User: The target is a DUF2726 domain-containing protein from Gammaproteobacteria.

Target sequence: MSELVNYSTIGILGAGALFALYKAFKKTPPLSSEENKNEGQVQCTTFLKRALPEEESEKKLYLAVLDQLGECFQVQFGTCISTVLTPVGNAKMPDLAIDILLVDPSDLTPKLAVLLTAGGRVWLNSGSKQLEAAKALGECGIPVISMPKQEFYRSDKLISEILDALEPPAKRKEFFEQVRESIETGA

Starting minibinder: DLKEIREMFREAKKKYNPKDLRDLKKKGKKILKNSKDPKEKKEAIKLLIEIIIRLWQIEEEEKKQ

In silico complex, binder last:
Amino acid sequence: MSELVNYSTIGILGAGALFALYKAFKKTPPLSSEENKNEGQVQCTTFLKRALPEEESEKKLYLAVLDQLGECFQVQFGTCISTVLTPVGNAKMPDLAIDILLVDPSDLTPKLAVLLTAGGRVWLNSGSKQLEAAKALGECGIPVISMPKQEFYRSDKLISEILDALEPPAKRKEFFEQVRESIETGA
Amino acid sequence: DLKEIREMFREAKKKYNPKDLRDLKKKGKKILKNSKDPKEKKEAIKLLIEIIIRLWQIEEEEKKQ
Repeated sequence: MSELVNYSTIGILGAGALFALYKAFKKTPPLSSEENKNEGQVQCTTFLKRALPEEESEKKLYLAVLDQLGECFQVQFGTCISTVLTPVGNAKMPDLAIDILLVDPSDLTPKLAVLLTAGGRVWLNSGSKQLEAAKALGECGIPVISMPKQEFYRSDKLISEILDALEPPAKRKEFFEQVRESIETGA
Repeated sequence: DLKEIREMFREAKKKYNPKDLRDLKKKGKKILKNSKDPKEKKEAIKLLIEIIIRLWQIEEEEKKQ
């Protein structure tokens, strides 16, 4: 099945990233749904399928990240923040979807989130909720990159920013090393 | 070149000092920025991710003390 509407021939999707996503589900498409598609289901009147992601700016971001990092990370789009955070006590859960989430495929832990912001007036109206979500994610050890929606993403800068954000805080590590060295030398 | 990147991969797996790993990361980022060969760029990205994973492993080991 050259597979549906969701396939584009864009090179970043032809490779193992889509295959890895399907492997993460551990399922072929349900057999009954394929049979139903072939013979009787001309259209669904209750629900319509949509691409994941559907919006062009989101699609371009997802495809750029998938092309560059999909061999090393599970790349998820639209993950609800409630699936990666658990509230402690009475903490209120932010009600947001994470645009891009990088997950370590070996232990399935979240490693980095990308949040798309809107420029101008839309950003001002929604920015405080995204800042709250970014703070919550960061406090749990999930770094966040916020960037505006764009028609084009510069892959080299995007990947460099992601790789820098994935690194543990260098200043915290340098501080502990400086303190330990000072103690060992009796300074 | 691909041979240099593979040697850097082997170094990344052996190093236990975060400073040495960050120095190796800087070399890998230079290759990524300057290379015109897509194979070199792809391998440089894999190297950089391996270094980052090693840095996290070191931090996790320190936290368990």

Every structure and effect on binding discussed here comes from computation, not experiment. Does the binder swap K25R improve or worsen binding?

Reply: Neither; it is predicted to be neutral. On helix 2, K25 forms salt bridges with target D164 and E167. Arginine keeps only the E167 bridge, while binder K29 gains one to E167, perhaps compensating. The starting design stays.

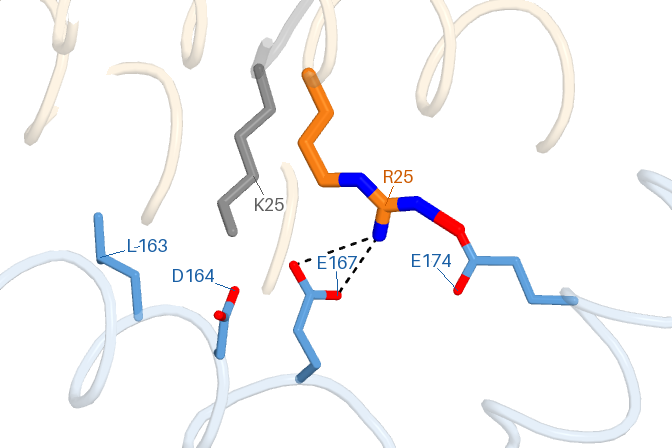
K25R near target L163, D164, E167 and E174, with the old side chain gray, the new one orange and target residues blue. In every panel, a dashed line is a polar contact in that particular model; the text counts only contacts that most of the models share.

User: Would K29A, K42R and E62K together be a gain or a loss?

Reply: Neither one, as modelled, so they are dropped. A29 gives up the salt bridge to target D164. On helix 3, R42 switches from target E71 to D67, and K62 turns a bridge with target K173 into a meeting of like charges. The contacts don't explain why this costs so little.

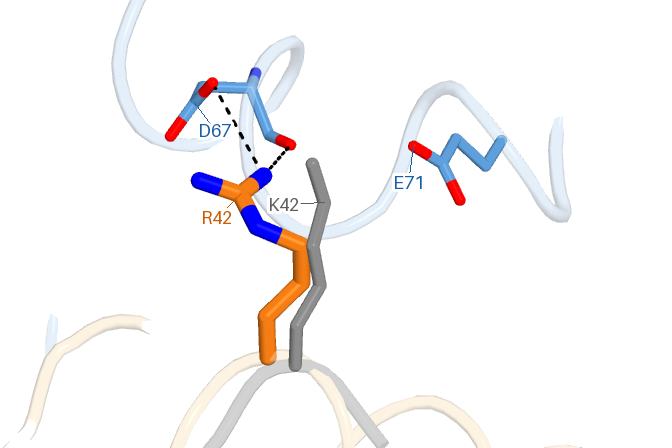
K42R with target D67 and E71.

User: Suppose someone swaps in K29R. Is that an upgrade?

Reply: Yes, a predicted upgrade, making this the best design so far. Lysine bridges only to target D164; in a shifted pose, arginine reaches both D164 and E167 and lies against L163. Its broad charged group plausibly suits the paired acids, although binder R22, I52 and L55 lose some packing.

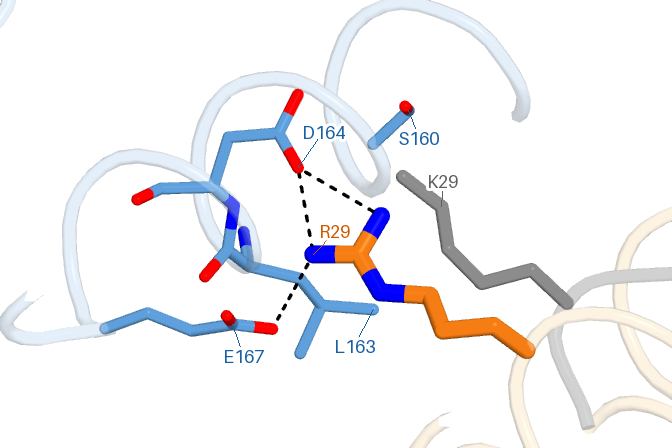
K29R with target S160, L163, D164 and E167.

User: With R29 kept, what would you expect E61N to do to binding strength?

Reply: Probably nothing, by the prediction. Neither side chain engages the target steadily from this helix 3 position, and E61 stays.

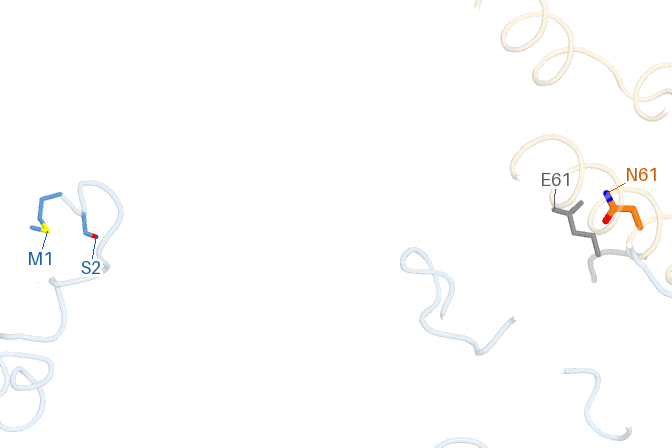
E61N with target M1 and S2.

User: Does a mutant with K19I, K46D and L48W retain, exceed or fall short of the binding of the best design so far?

Reply: It is predicted to fall far short and is discarded. Beforehand, K19 has no regular partner, K46 lies against target C72 and bridges to E71, and L48 meets target L163. The mutant cannot be placed reliably. Aspartate may repel E71 and tryptophan may crowd L163, but no single swap can be blamed.

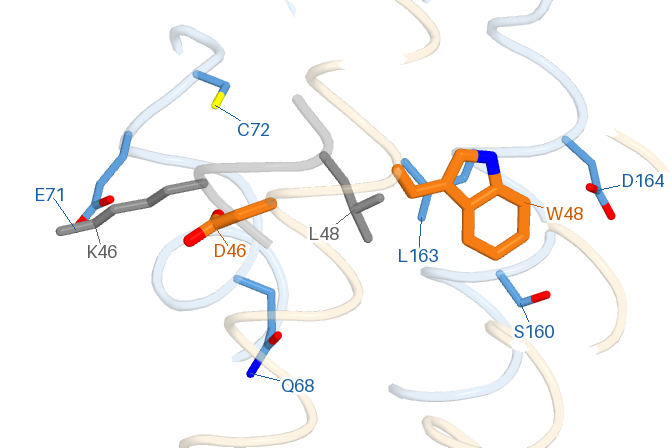
K46D and L48W with target Q68, E71, C72, S160, L163 and D164.

User: Does E61H improve or worsen binding?

Reply: Neither; it looks neutral in the model. The binder shifts, but histidine, like glutamate, finds no lasting partner and is not kept.

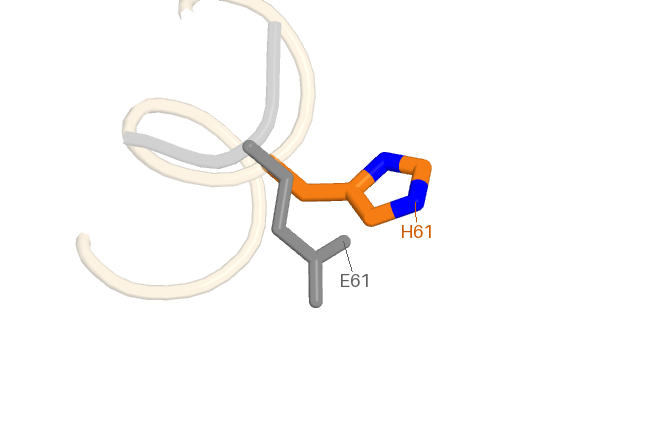
E61H, with the old binder laid onto the new pose and no target residue near enough to draw.

User: Would I45T be a gain or a loss?

Reply: Neither one, computationally. I45 on helix 3 rests against target I159, whereas the smaller threonine only grazes Q68, L69 and I159. An accompanying shift in pose may accommodate it. I45 stays.

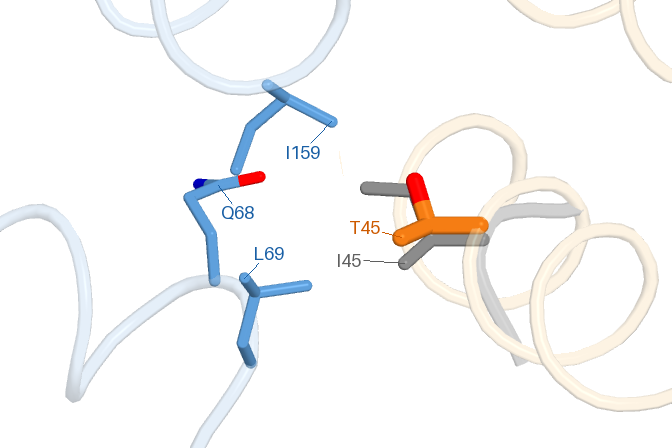
I45T with target Q68, L69 and I159.

User: Suppose L32M goes in. Is that an upgrade?

Reply: No, more of a wash in the prediction. L32 on helix 2 just brushes target L163. Methionine meets it more fully as the binder shifts, but without evident benefit, so leucine remains.

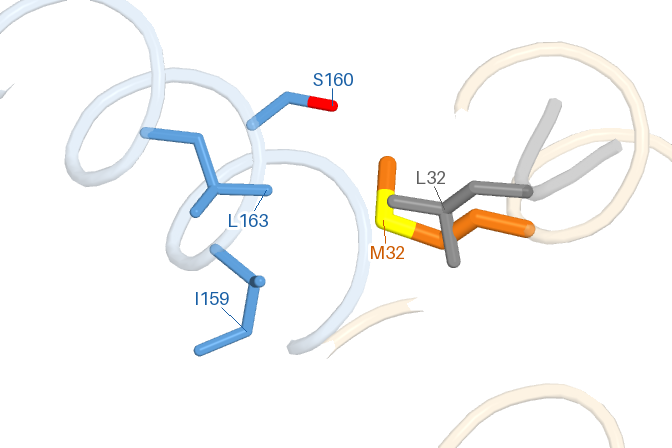
L32M with target I159, S160 and L163.

User: What would you expect P18E with K41R to do, if anything?

Reply: Probably strengthen binding, by a large predicted margin; this becomes the best design so far. Neither original residue holds the target. Now E18 on helix 2 bridges to target K173, and R41 on helix 3 skims target Q68 and D156. The pose moves, pairing binder R22 with target E167 and binder L55 with target P168. The new charge pairs may help, but neither swap is tested alone.

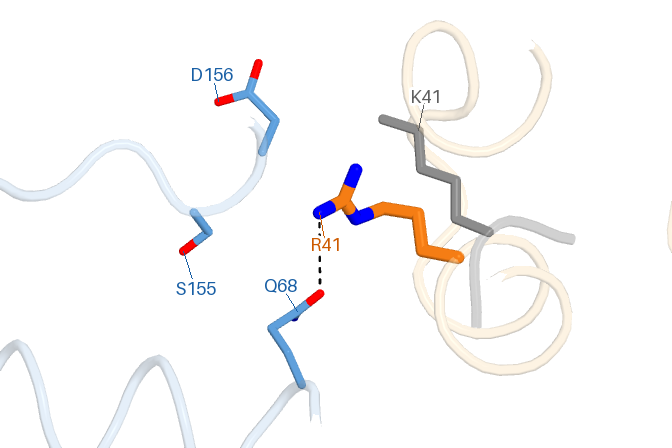
K41R with target Q68, S155 and D156.

User: Does adding I49D and W56Y retain, exceed or fall short of that design's binding?

Reply: It falls far short in the prediction, so both are dropped. On helix 3, I49 nestles against target C72 and F73, while W56 covers target E167 and P168 and hydrogen-bonds to the L166 backbone. The mutant has no trustworthy pose. A charge in a nonpolar patch could be responsible, as could losing tryptophan's contacts.

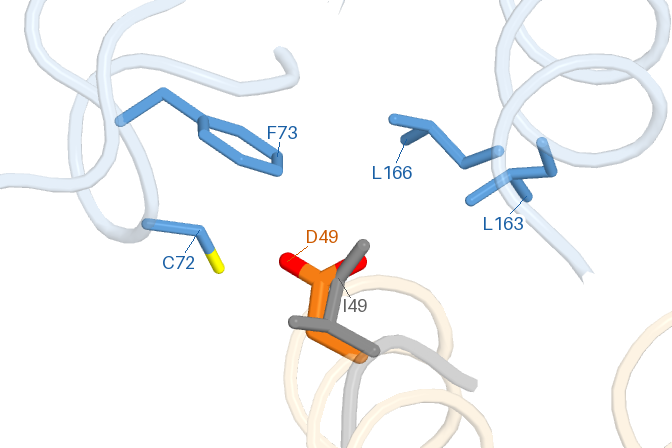
I49D laid onto the earlier design's pose, with target C72, F73, L163 and L166.

User: Can you tell me whether I52T improves or worsens binding?

Reply: It greatly worsens predicted binding, so I52 stays. This helix 3 isoleucine contacts target L166 and E167. Threonine keeps only L166, and binder R29 loses its E167 bridge, though binder K42 gains contact with target D67. The site seems to need more nonpolar bulk than threonine offers.

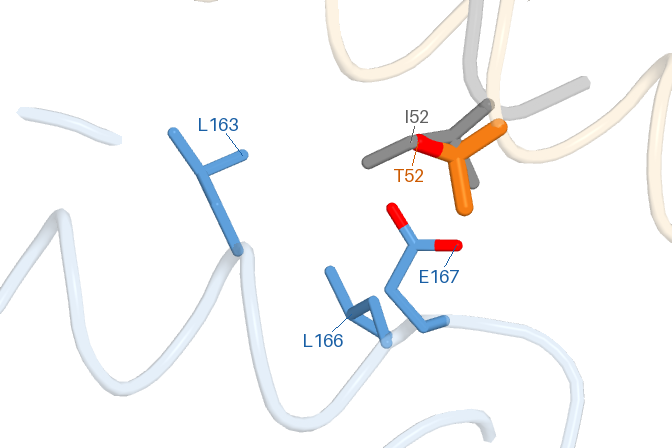
I52T with target L163, L166 and E167.

User: Would R41K, K46F and I49G together be a gain or a loss?

Reply: A large computed loss, and none is kept. K41 loses arginine's faint contacts, F46 meets target E71 and C72 without a salt bridge, and G49 hardly reaches C72 and F73. In the altered pose, binder I53 and W56 gain contacts while R29 and I52 lose some. Emptying the nonpolar patch and removing the charge pair are both plausible causes.

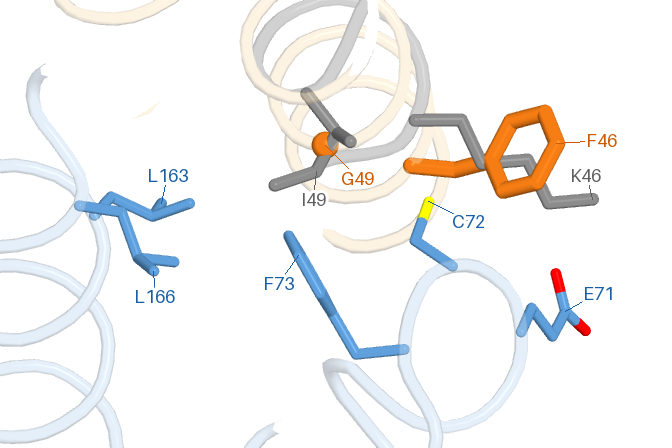
I49G and K46F with target E71, C72, F73, L163 and L166.

User: Suppose someone swaps in I45L. Would that be an upgrade?

Reply: No, a large predicted downgrade, so I45 stays. Isoleucine sits against target Q68 and I159; leucine keeps Q68 but trades I159 for L69 and L163. Since threonine is tolerated in an earlier design, shape may matter more than greasiness: threonine and isoleucine branch next to the backbone, leucine farther out.

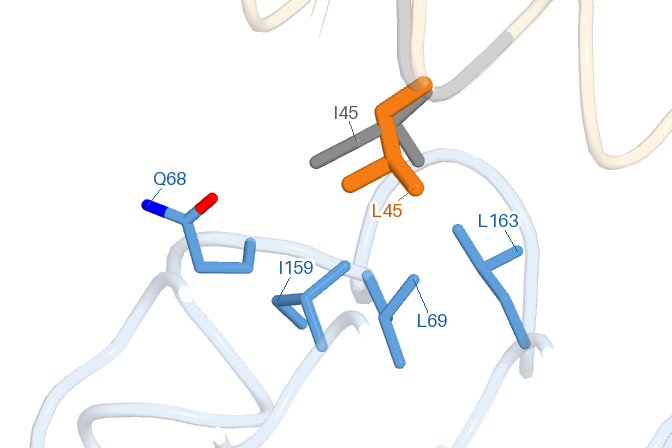
I45L with target Q68, L69, I159 and L163.

User: What would you expect from I53R?

Reply: Probably stronger binding, as modelled, and it joins the best design so far. Neither residue has a steady target partner at this helix 3 position, so local contacts don't explain the gain. Elsewhere, binder R22 leaves target E167 for E174, and binder K26 bridges to target E181.

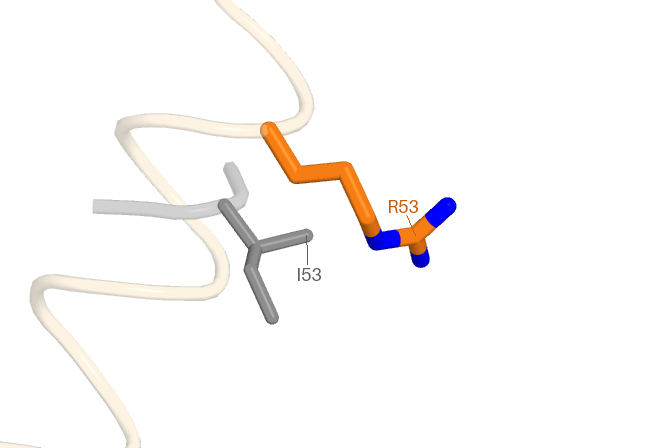
I53R, with no target residue near enough to draw.

User: Does a mutant with R41S and E59S retain, exceed or fall short of that binding?

Reply: It retains the predicted binding and is not adopted. S41 loses light contact with target Q68 and D156, while position 59 on helix 3 grazes target P168 either way. Both positions appear peripheral.

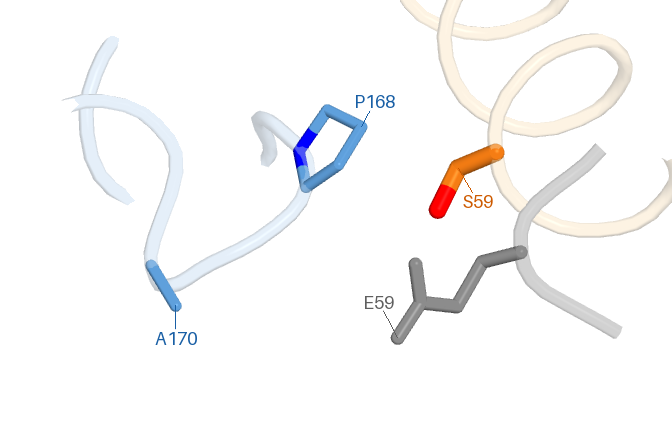
E59S with target P168 and A170.

User: Do K19D, K25A and L48I together improve or worsen binding?

Reply: They improve it in the prediction, giving the best design so far. D19 removes a positive charge near target R180, A25 gives up a bridge to target E167, and I48 keeps leucine's contact with target L163. As the pose shifts, binder R22 leaves target E174 for E167, P168 and A170, while binder K26 and R29 lose their bridges to E181 and E167. Relieved repulsion may contribute, but the swaps' effects cannot be separated.

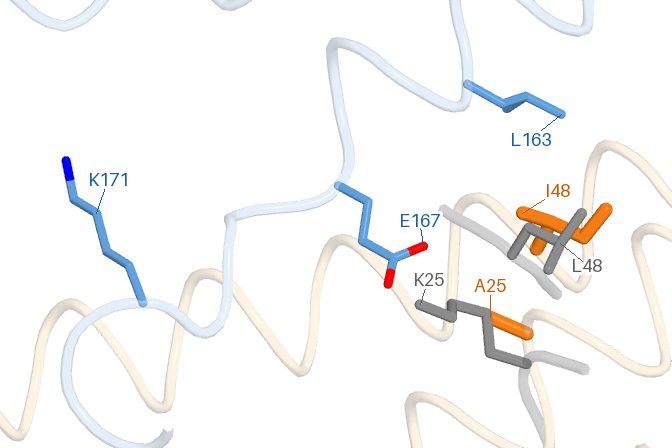
K25A and L48I with target L163, E167 and K171.

User: Would adding E62W be a gain or a loss?

Reply: Neither one, as computed, so E62 stays. Near the end of helix 3, glutamate now has no regular partner. Tryptophan leans on target E177 and gains a backbone hydrogen bond to R180, yet these contacts seem to add little.

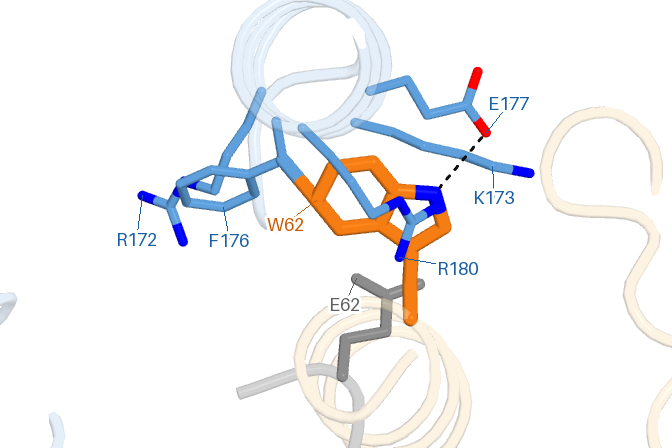
E62W with target R172, K173, F176, E177 and R180.

User: Which design is best overall?

Reply: The one carrying P18E, K19D, K25A, K29R, K41R, L48I and I53R. It is predicted to bind far better than the start, with a confidently modelled interface.

Its sequence: DLKEIREMFREAKKKYNEDDLRDLAKKGRKILKNSKDPKERKEAIKLIIEIIRRLWQIEEEEKKQ

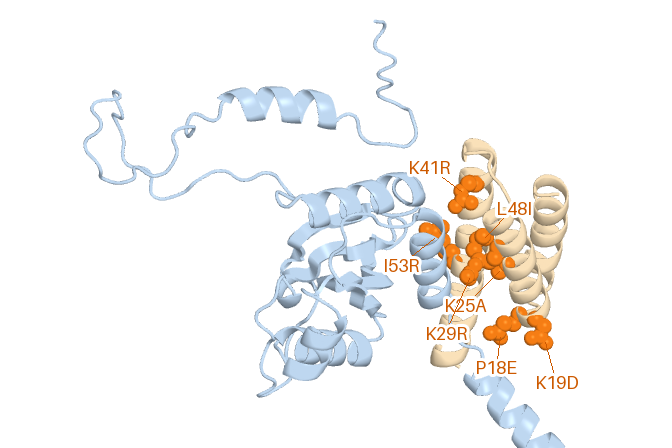
The final complex, with the target pale blue, the binder pale orange and side chains that differ from the start as orange spheres.

User: What does this target want from a binder?

Reply: The predictions favor a closely fitted nonpolar face on helix 3: binder I45 against target I159, I48 against L163, I49 against C72, F73 and L163, and I52 against L166 and E167. Binder L55 and W56 cover target P168, with W56 also hydrogen-bonding to the L166 backbone.

Around that face, they favor positive side chains meeting the target's acids: binder R22 with E167, R29 with D164, K42 with D67, K46 with E71 and, in the final pose, R53 with D104. Arginine at 29 and at 53 each helps as a lone swap.

They argue against leucine at 45 and threonine at 52 and, less certainly because other swaps come along, against aspartate or glycine at 49, tryptophan at 48, or losing K46 or W56. The swaps tried at binder positions 59, 61 and 62 offer no predicted gain.